Designing a nanobody against a Lactobacillaceae acylphosphatase

The nanobody covers a surface of this acylphosphatase formed by two helical stretches and an adjoining loop, where small hydrophobic side chains lie among charged and polar ones. All structures and outcomes here come from computational prediction, and none has been confirmed by experiment.

Target: MRAVTLQASGRVQGVGFRWATKVAADKCGVNGIVRNLMDGSVFIEAEGEDQRVQVFIDVIKQSPTDFGKVNKLIVNDVEPQNYHNFRITN

Starting nanobody: QVQLQESGGGLVQAGGSLRLSCTTSGRTSGIILVSWFRQAPGEEREFVGAILLKTGKLYYADSVKGRFTISRDNAKNTFYLQMNSLKTEDTAVYYCAALAVEVSGGTSYLEGYWGQGTQVTVSS

Numbering runs sequentially along each chain, without an antibody scheme. The target presents Ala20, Val23, Ala24 and Lys27 on the first helical stretch, Gln51 through Gln62 on the second, and Pro64, Asp66 and Phe67 on the loop. Each candidate mutates the working design, the best nanobody so far.

1. In CDR3, Thr107 grazes the target's Phe67, Ser108 lies against Asp66 and Phe67 and hydrogen-bonds to the Asp66 backbone, and Leu110 rests on Ala20, Val23 and Pro64. What does Thr107Leu/Ser108Phe/Leu110Val do? Result: The modelled interface deteriorates, and the starting design stays. No reliable pose emerges, but losing the serine hydroxyl and shortening the leucine are plausible costs.

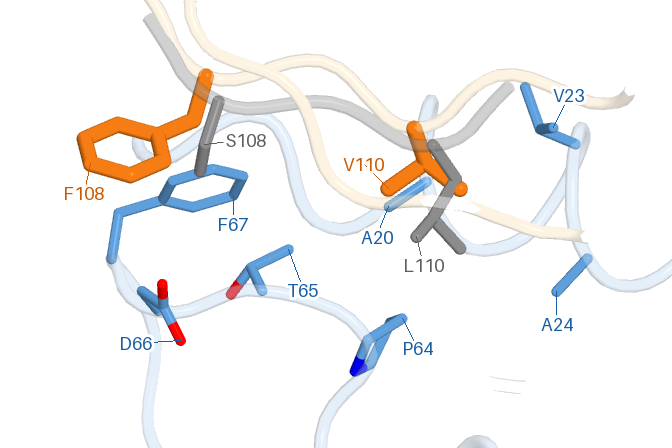
Leu110Val and Ser108Phe near target Ala20, Val23, Asp66 and Phe67, with old side chains gray, new ones orange and target residues blue. Here and below, any dashes link polar atoms that lie close in one sampled model; some don't hold up in repeat predictions, and the text doesn't count them.

2. Gly106 in CDR3 brushes the target's Phe67, beside Ser108 and its bond to Asp66. How does the more hydrophobic Gly106Ile/Ser108Leu fare? Result: It is computed to be strongly unfavorable. The nanobody cannot be placed with confidence, perhaps because this stretch needs small or flexible residues.

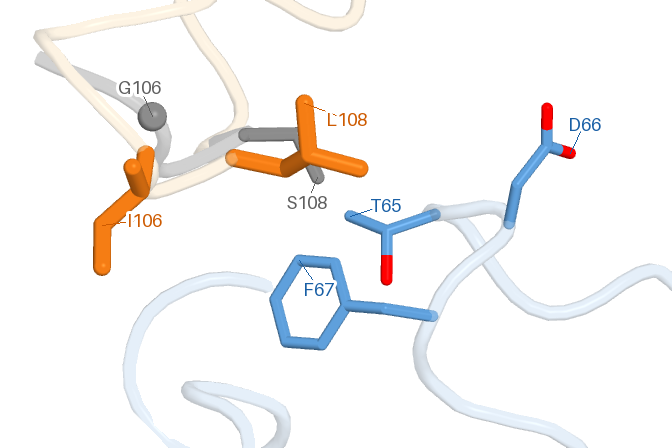
Gly106Ile/Ser108Leu beside target Thr65, Asp66 and Phe67.

3. Val34 in CDR1 has no steady partner, while Ala97 and Glu111 in CDR3 lightly touch the target's Lys27 and Val23, respectively. What follows from Val34Ile/Ala97Ser/Glu111Tyr? Result: The modelled interface improves, and this becomes the working design. The new residues gain no contacts and Leu110 loses its packing against target Pro64, so the contacts do not explain the gain.

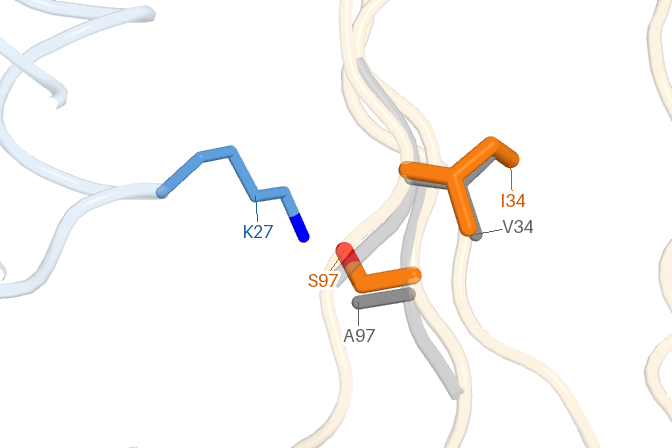
Ala97Ser and Val34Ile, shown with target Lys27.

4. Lys57 in CDR2 forms a salt bridge with the target's Asp58, Gly106 skims Phe67, and Leu110 now covers Ala20, Val23 and Ala24. Does Lys57Asp/Gly106Ser/Leu110Tyr suit this surface? Result: The modelled interface deteriorates sharply, with no dependable pose. Aspartate probably repels Asp58, although the other mutations may contribute.

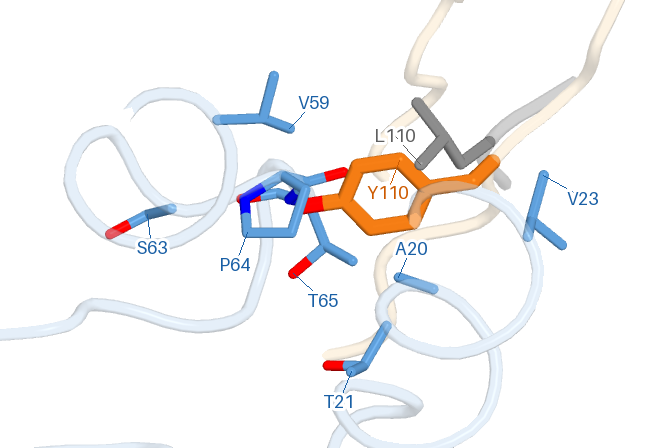
Leu110Tyr laid onto the earlier pose, near target Ala20, Val23, Val59 and Pro64.

5. In CDR2, Leu52 leans on the target's Asp58 and Gln62, and Lys54 on Gln62, while Val103 in CDR3 just reaches Asp66. What happens with Leu52Gln/Lys54Leu/Val103Tyr? Result: The combination is computed to be highly unfavorable. Its placement is uncertain, though replacing both residues that meet Gln62 may weaken the fit along that helix.

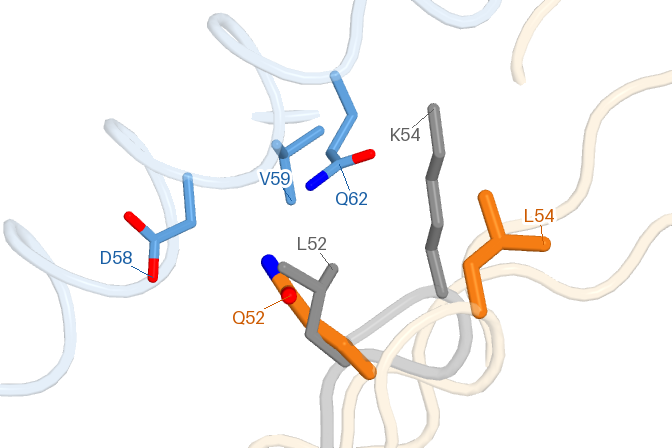
Leu52Gln and Lys54Leu near target Asp58, Val59 and Gln62.

6. Lys57 pairs with the target's Asp58, and Val101 in CDR3 grazes Pro64 and Asp66. What if Lys57Tyr/Val101Arg moves a positive charge from CDR2 to CDR3? Result: The modelled interface deteriorates greatly. No trustworthy pose shows whether arginine reaches Asp66, and the missing lysine salt bridge is a likely cost.

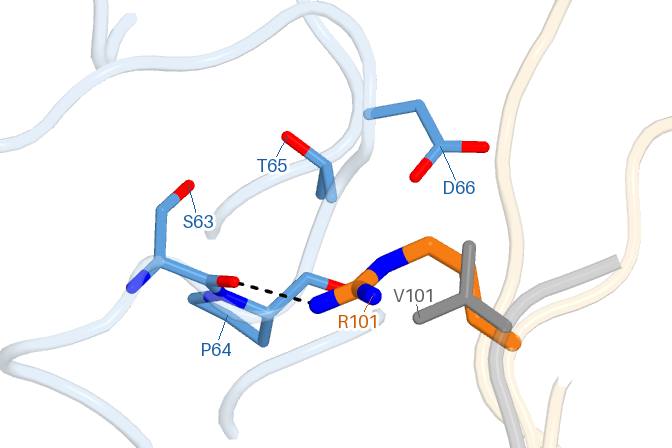
Val101Arg beside target Ser63, Pro64, Thr65 and Asp66.

7. Leu99 in CDR3 sits against the target's Ala24 and Lys27, while Thr107 brushes Phe67 and Tyr111 brushes Val23. How does Leu99Trp/Thr107Phe/Tyr111Ile compare? Result: It is computed to be very unfavorable, and the pose is unresolved. Tryptophan may be too bulky against the helix, but its effect is not isolated.

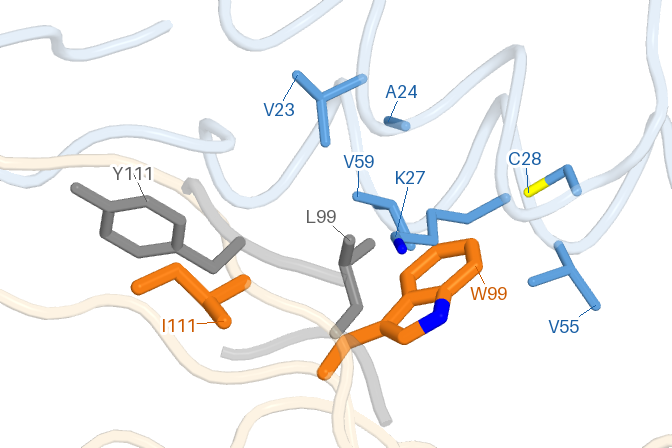
Leu99Trp and Tyr111Ile near target Val23, Ala24, Lys27 and Val59.

8. Tyr59 in CDR2 lies across the target's Gln54, Val55 and Asp58 and hydrogen-bonds to Asp58, whereas Tyr111 only skims Val23. What comes of the smaller side chains in Tyr59Thr/Tyr111Val? Result: The modelled interface deteriorates severely. No clear pose forms, and threonine is probably too short to supply both the packing and the bond.

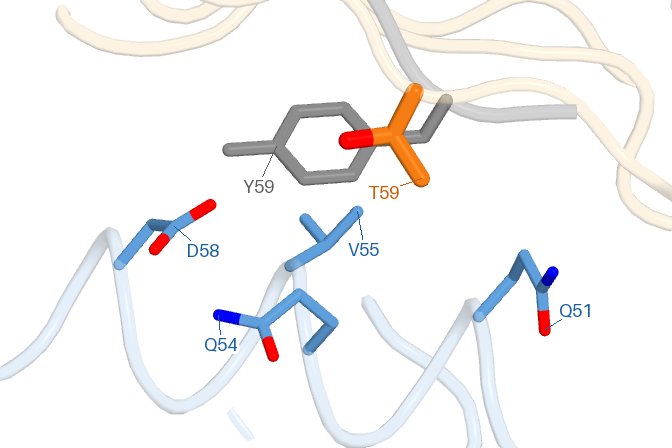
Tyr59Thr with target Gln51, Gln54, Val55 and Asp58.

9. In CDR3, Glu102 and Tyr109 lack steady contacts, and Val103 lightly touches the target's Asp66. What does Glu102Gln/Val103Thr/Tyr109Phe change? Result: This candidate is computed to be favorable and becomes the working design. The contacts at these positions stay the same and offer no explanation. Removing a negative charge from a loop near Asp66 could help.

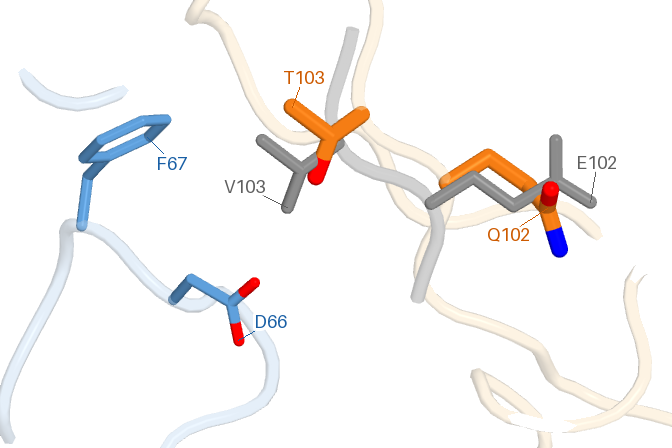
Val103Thr and Glu102Gln, shown with target Asp66 and Phe67.

10. Lys57 still bridges to the target's Asp58, and Thr107 grazes Phe67. Where does Lys57Pro/Thr107Gln lead? Result: The modelled interface deteriorates sharply. Pro57 makes no steady contact, while Gln107 keeps the light touch on Phe67. The lost salt bridge is the likelier cause, consistent with the aspartate and tyrosine candidates at position 57.

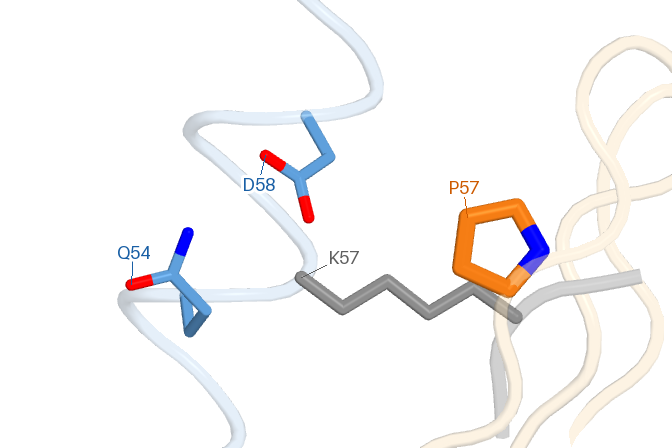
Lys57Pro near target Gln54 and Asp58.

11. Tyr59 offers its hydroxyl to the target's Asp58, and Ser97 now rests against Lys27. What is the effect of Tyr59Phe/Ser97Tyr? Result: The pair is computed to be strongly unfavorable, leaving no reliable pose. Phenylalanine cannot make the hydrogen bond and a ring at position 97 may crowd Lys27, so either could be responsible.

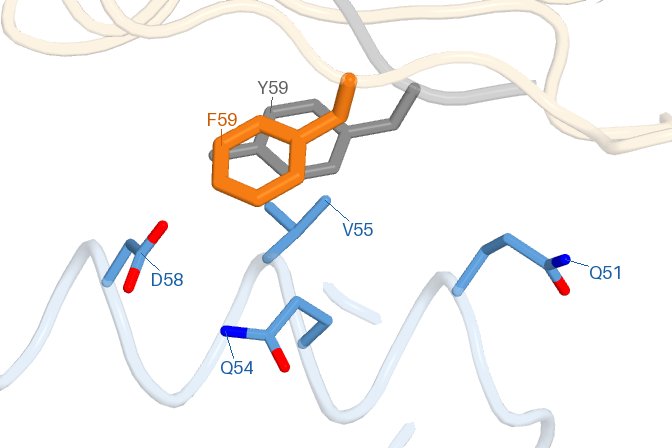
Tyr59Phe beside target Gln51, Gln54, Val55 and Asp58.

12. Leu52 contacts the target's Asp58 and Gln62, Tyr59 bonds to Asp58, and Ser108 bonds to Asp66. How does Leu52His/Tyr59Val/Ser108Thr fare? Result: The modelled interface deteriorates greatly, and the pose shifts. His52 keeps Asp58 and hydrogen-bonds to Gln62, Val59 meets Gln51, Arg52 and Val55, and Thr108 stays against Asp66 and Phe67. Elsewhere, the nanobody's Ile32, Leu33 and Ser35 gain contacts with target Gln62 or Lys27, while Leu33 loses Val55, Phe47 loses Gln51 and Leu110 loses Val23. The gains apparently cannot offset these losses and the missing hydrogen bonds to Asp58 and Asp66.

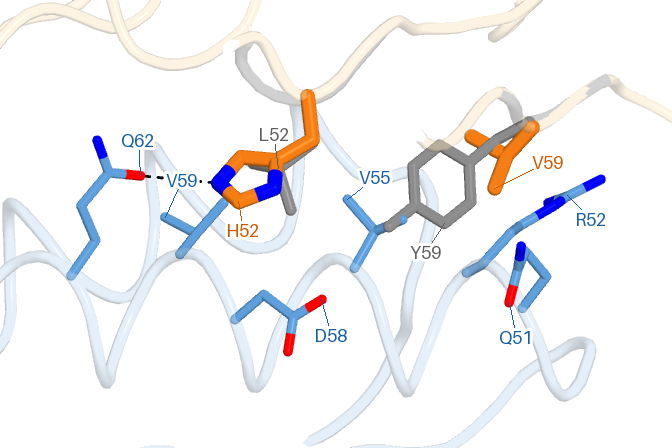
Tyr59Val and Leu52His, with the old binder laid onto the new pose, near target Gln51, Arg52, Val55, Asp58 and Gln62.

13. Ser97 lies against the target's Lys27, and Thr107 brushes Phe67. What happens when Ser97Gly/Thr107Tyr shrinks one and enlarges the other? Result: The modelled interface improves, and both mutations enter the working design. Gly97 only grazes Lys27 and Tyr107 only grazes Phe67, so the contacts leave the cause open. Glycine might let CDR3 settle more comfortably.

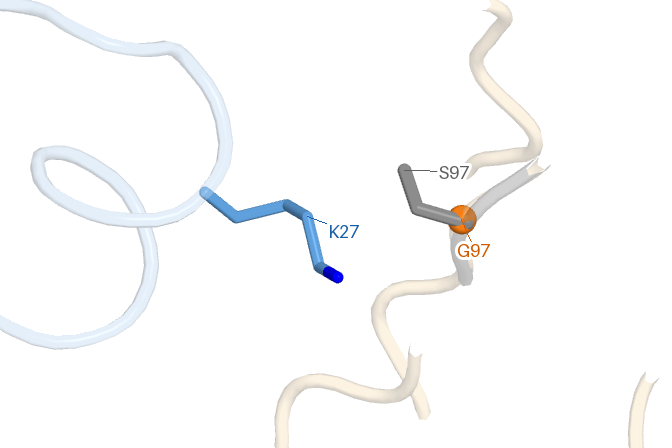
Ser97Gly beside target Lys27.

14. Tyr59 bonds to the target's Asp58, Tyr107 skims Phe67, and Leu110 covers Ala20, Val23 and Ala24. What does Tyr59Phe/Tyr107Ile/Leu110Ile bring? Result: It is computed to be highly unfavorable, with an uncertain placement. The absent hydroxyl at position 59 is again a suspect, and isoleucine's different branching may fit the helix less well at 110.

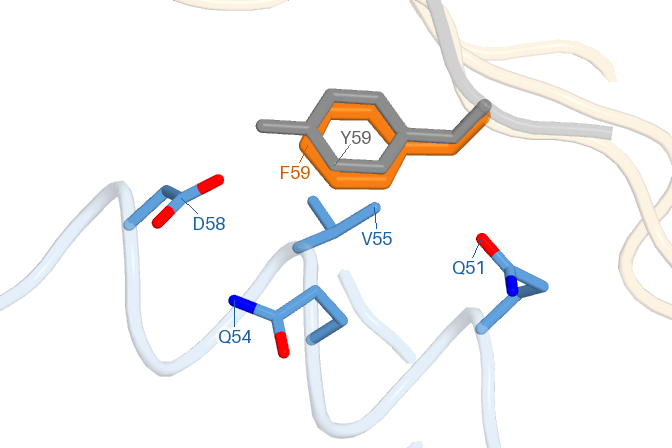
Tyr59Phe among target Gln51, Gln54, Val55 and Asp58.

15. Gly106 grazes the target's Phe67, Ser108 holds Asp66 and Phe67, and Leu110 rests on the first helix. How does the interface respond to Gly106Ala/Ser108Val/Leu110Phe? Result: The modelled interface deteriorates severely. Phe110 retains leucine's partners, but Ala106, Tyr107 and Val108 now meet target Val15, with Val108 making a backbone-to-backbone hydrogen bond, and Leu99 loses Val23. Giving up the hold on Asp66 and Phe67 seems a poor trade.

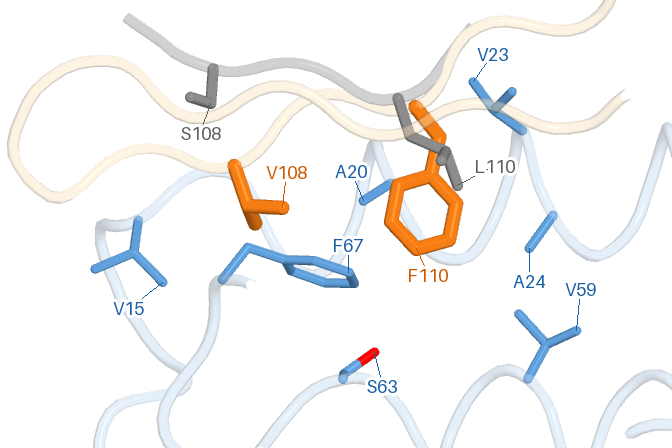
Leu110Phe and Ser108Val near target Val15, Ala20, Val23, Ala24 and Phe67.

16. Tyr59 and Ser108 each contact and hydrogen-bond to a target aspartate, Asp58 and Asp66 respectively. What do the different donors in Tyr59Arg/Ser108Tyr do? Result: The exchange is computed to be very unfavorable and gives no dependable pose. Side-chain length and shape probably matter here, beyond the ability to donate a bond.

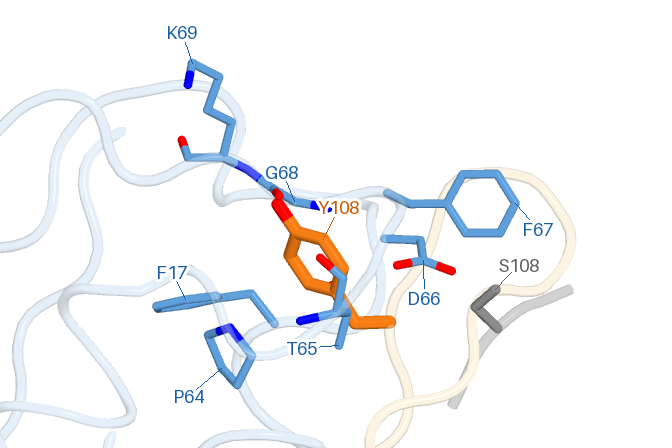
Ser108Tyr laid onto the earlier pose, near target Phe17, Pro64, Asp66 and Phe67.

The best design is candidate 13, which differs from the start by Val34Ile/Ala97Gly/Glu102Gln/Val103Thr/Thr107Tyr/Tyr109Phe/Glu111Tyr. Its interface is confidently predicted and computed to be far more favorable than the starting one.

Final nanobody: QVQLQESGGGLVQAGGSLRLSCTTSGRTSGIILISWFRQAPGEEREFVGAILLKTGKLYYADSVKGRFTISRDNAKNTFYLQMNSLKTEDTAVYYCGALAVQTSGGYSFLYGYWGQGTQVTVSS

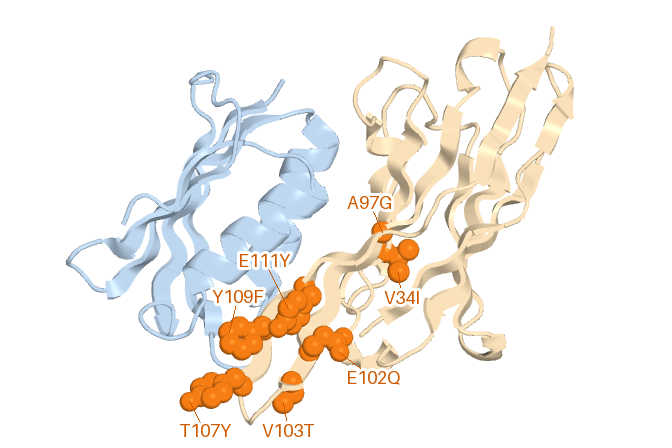
The final complex, with the target pale blue, the nanobody pale orange and side chains that differ from the start as orange spheres.

The predictions favor keeping the central contacts and varying their surroundings. At the target's Asp58, they favor a positive lysine at nanobody position 57 and tyrosine's ring and hydroxyl at 59, with Leu52 and Lys54 against target Gln62. The first helix suits leucines at 99 and 110, and the Asp66 and Phe67 loop suits a small hydrogen-bonding serine at 108. The nanobody's Leu33, Arg45, Phe47, Tyr113 and Trp114 complete the interface, though no candidate varies them.

Because every candidate combines mutations, these preferences remain inferences. The predictions favor a small residue at 97 and accommodate replacing the peripheral glutamates at 102 and 111 with neutral residues. They argue against removing the salt bridge, replacing Tyr59, enlarging Gly106 or Ser108, and reshaping the leucines that meet the helices.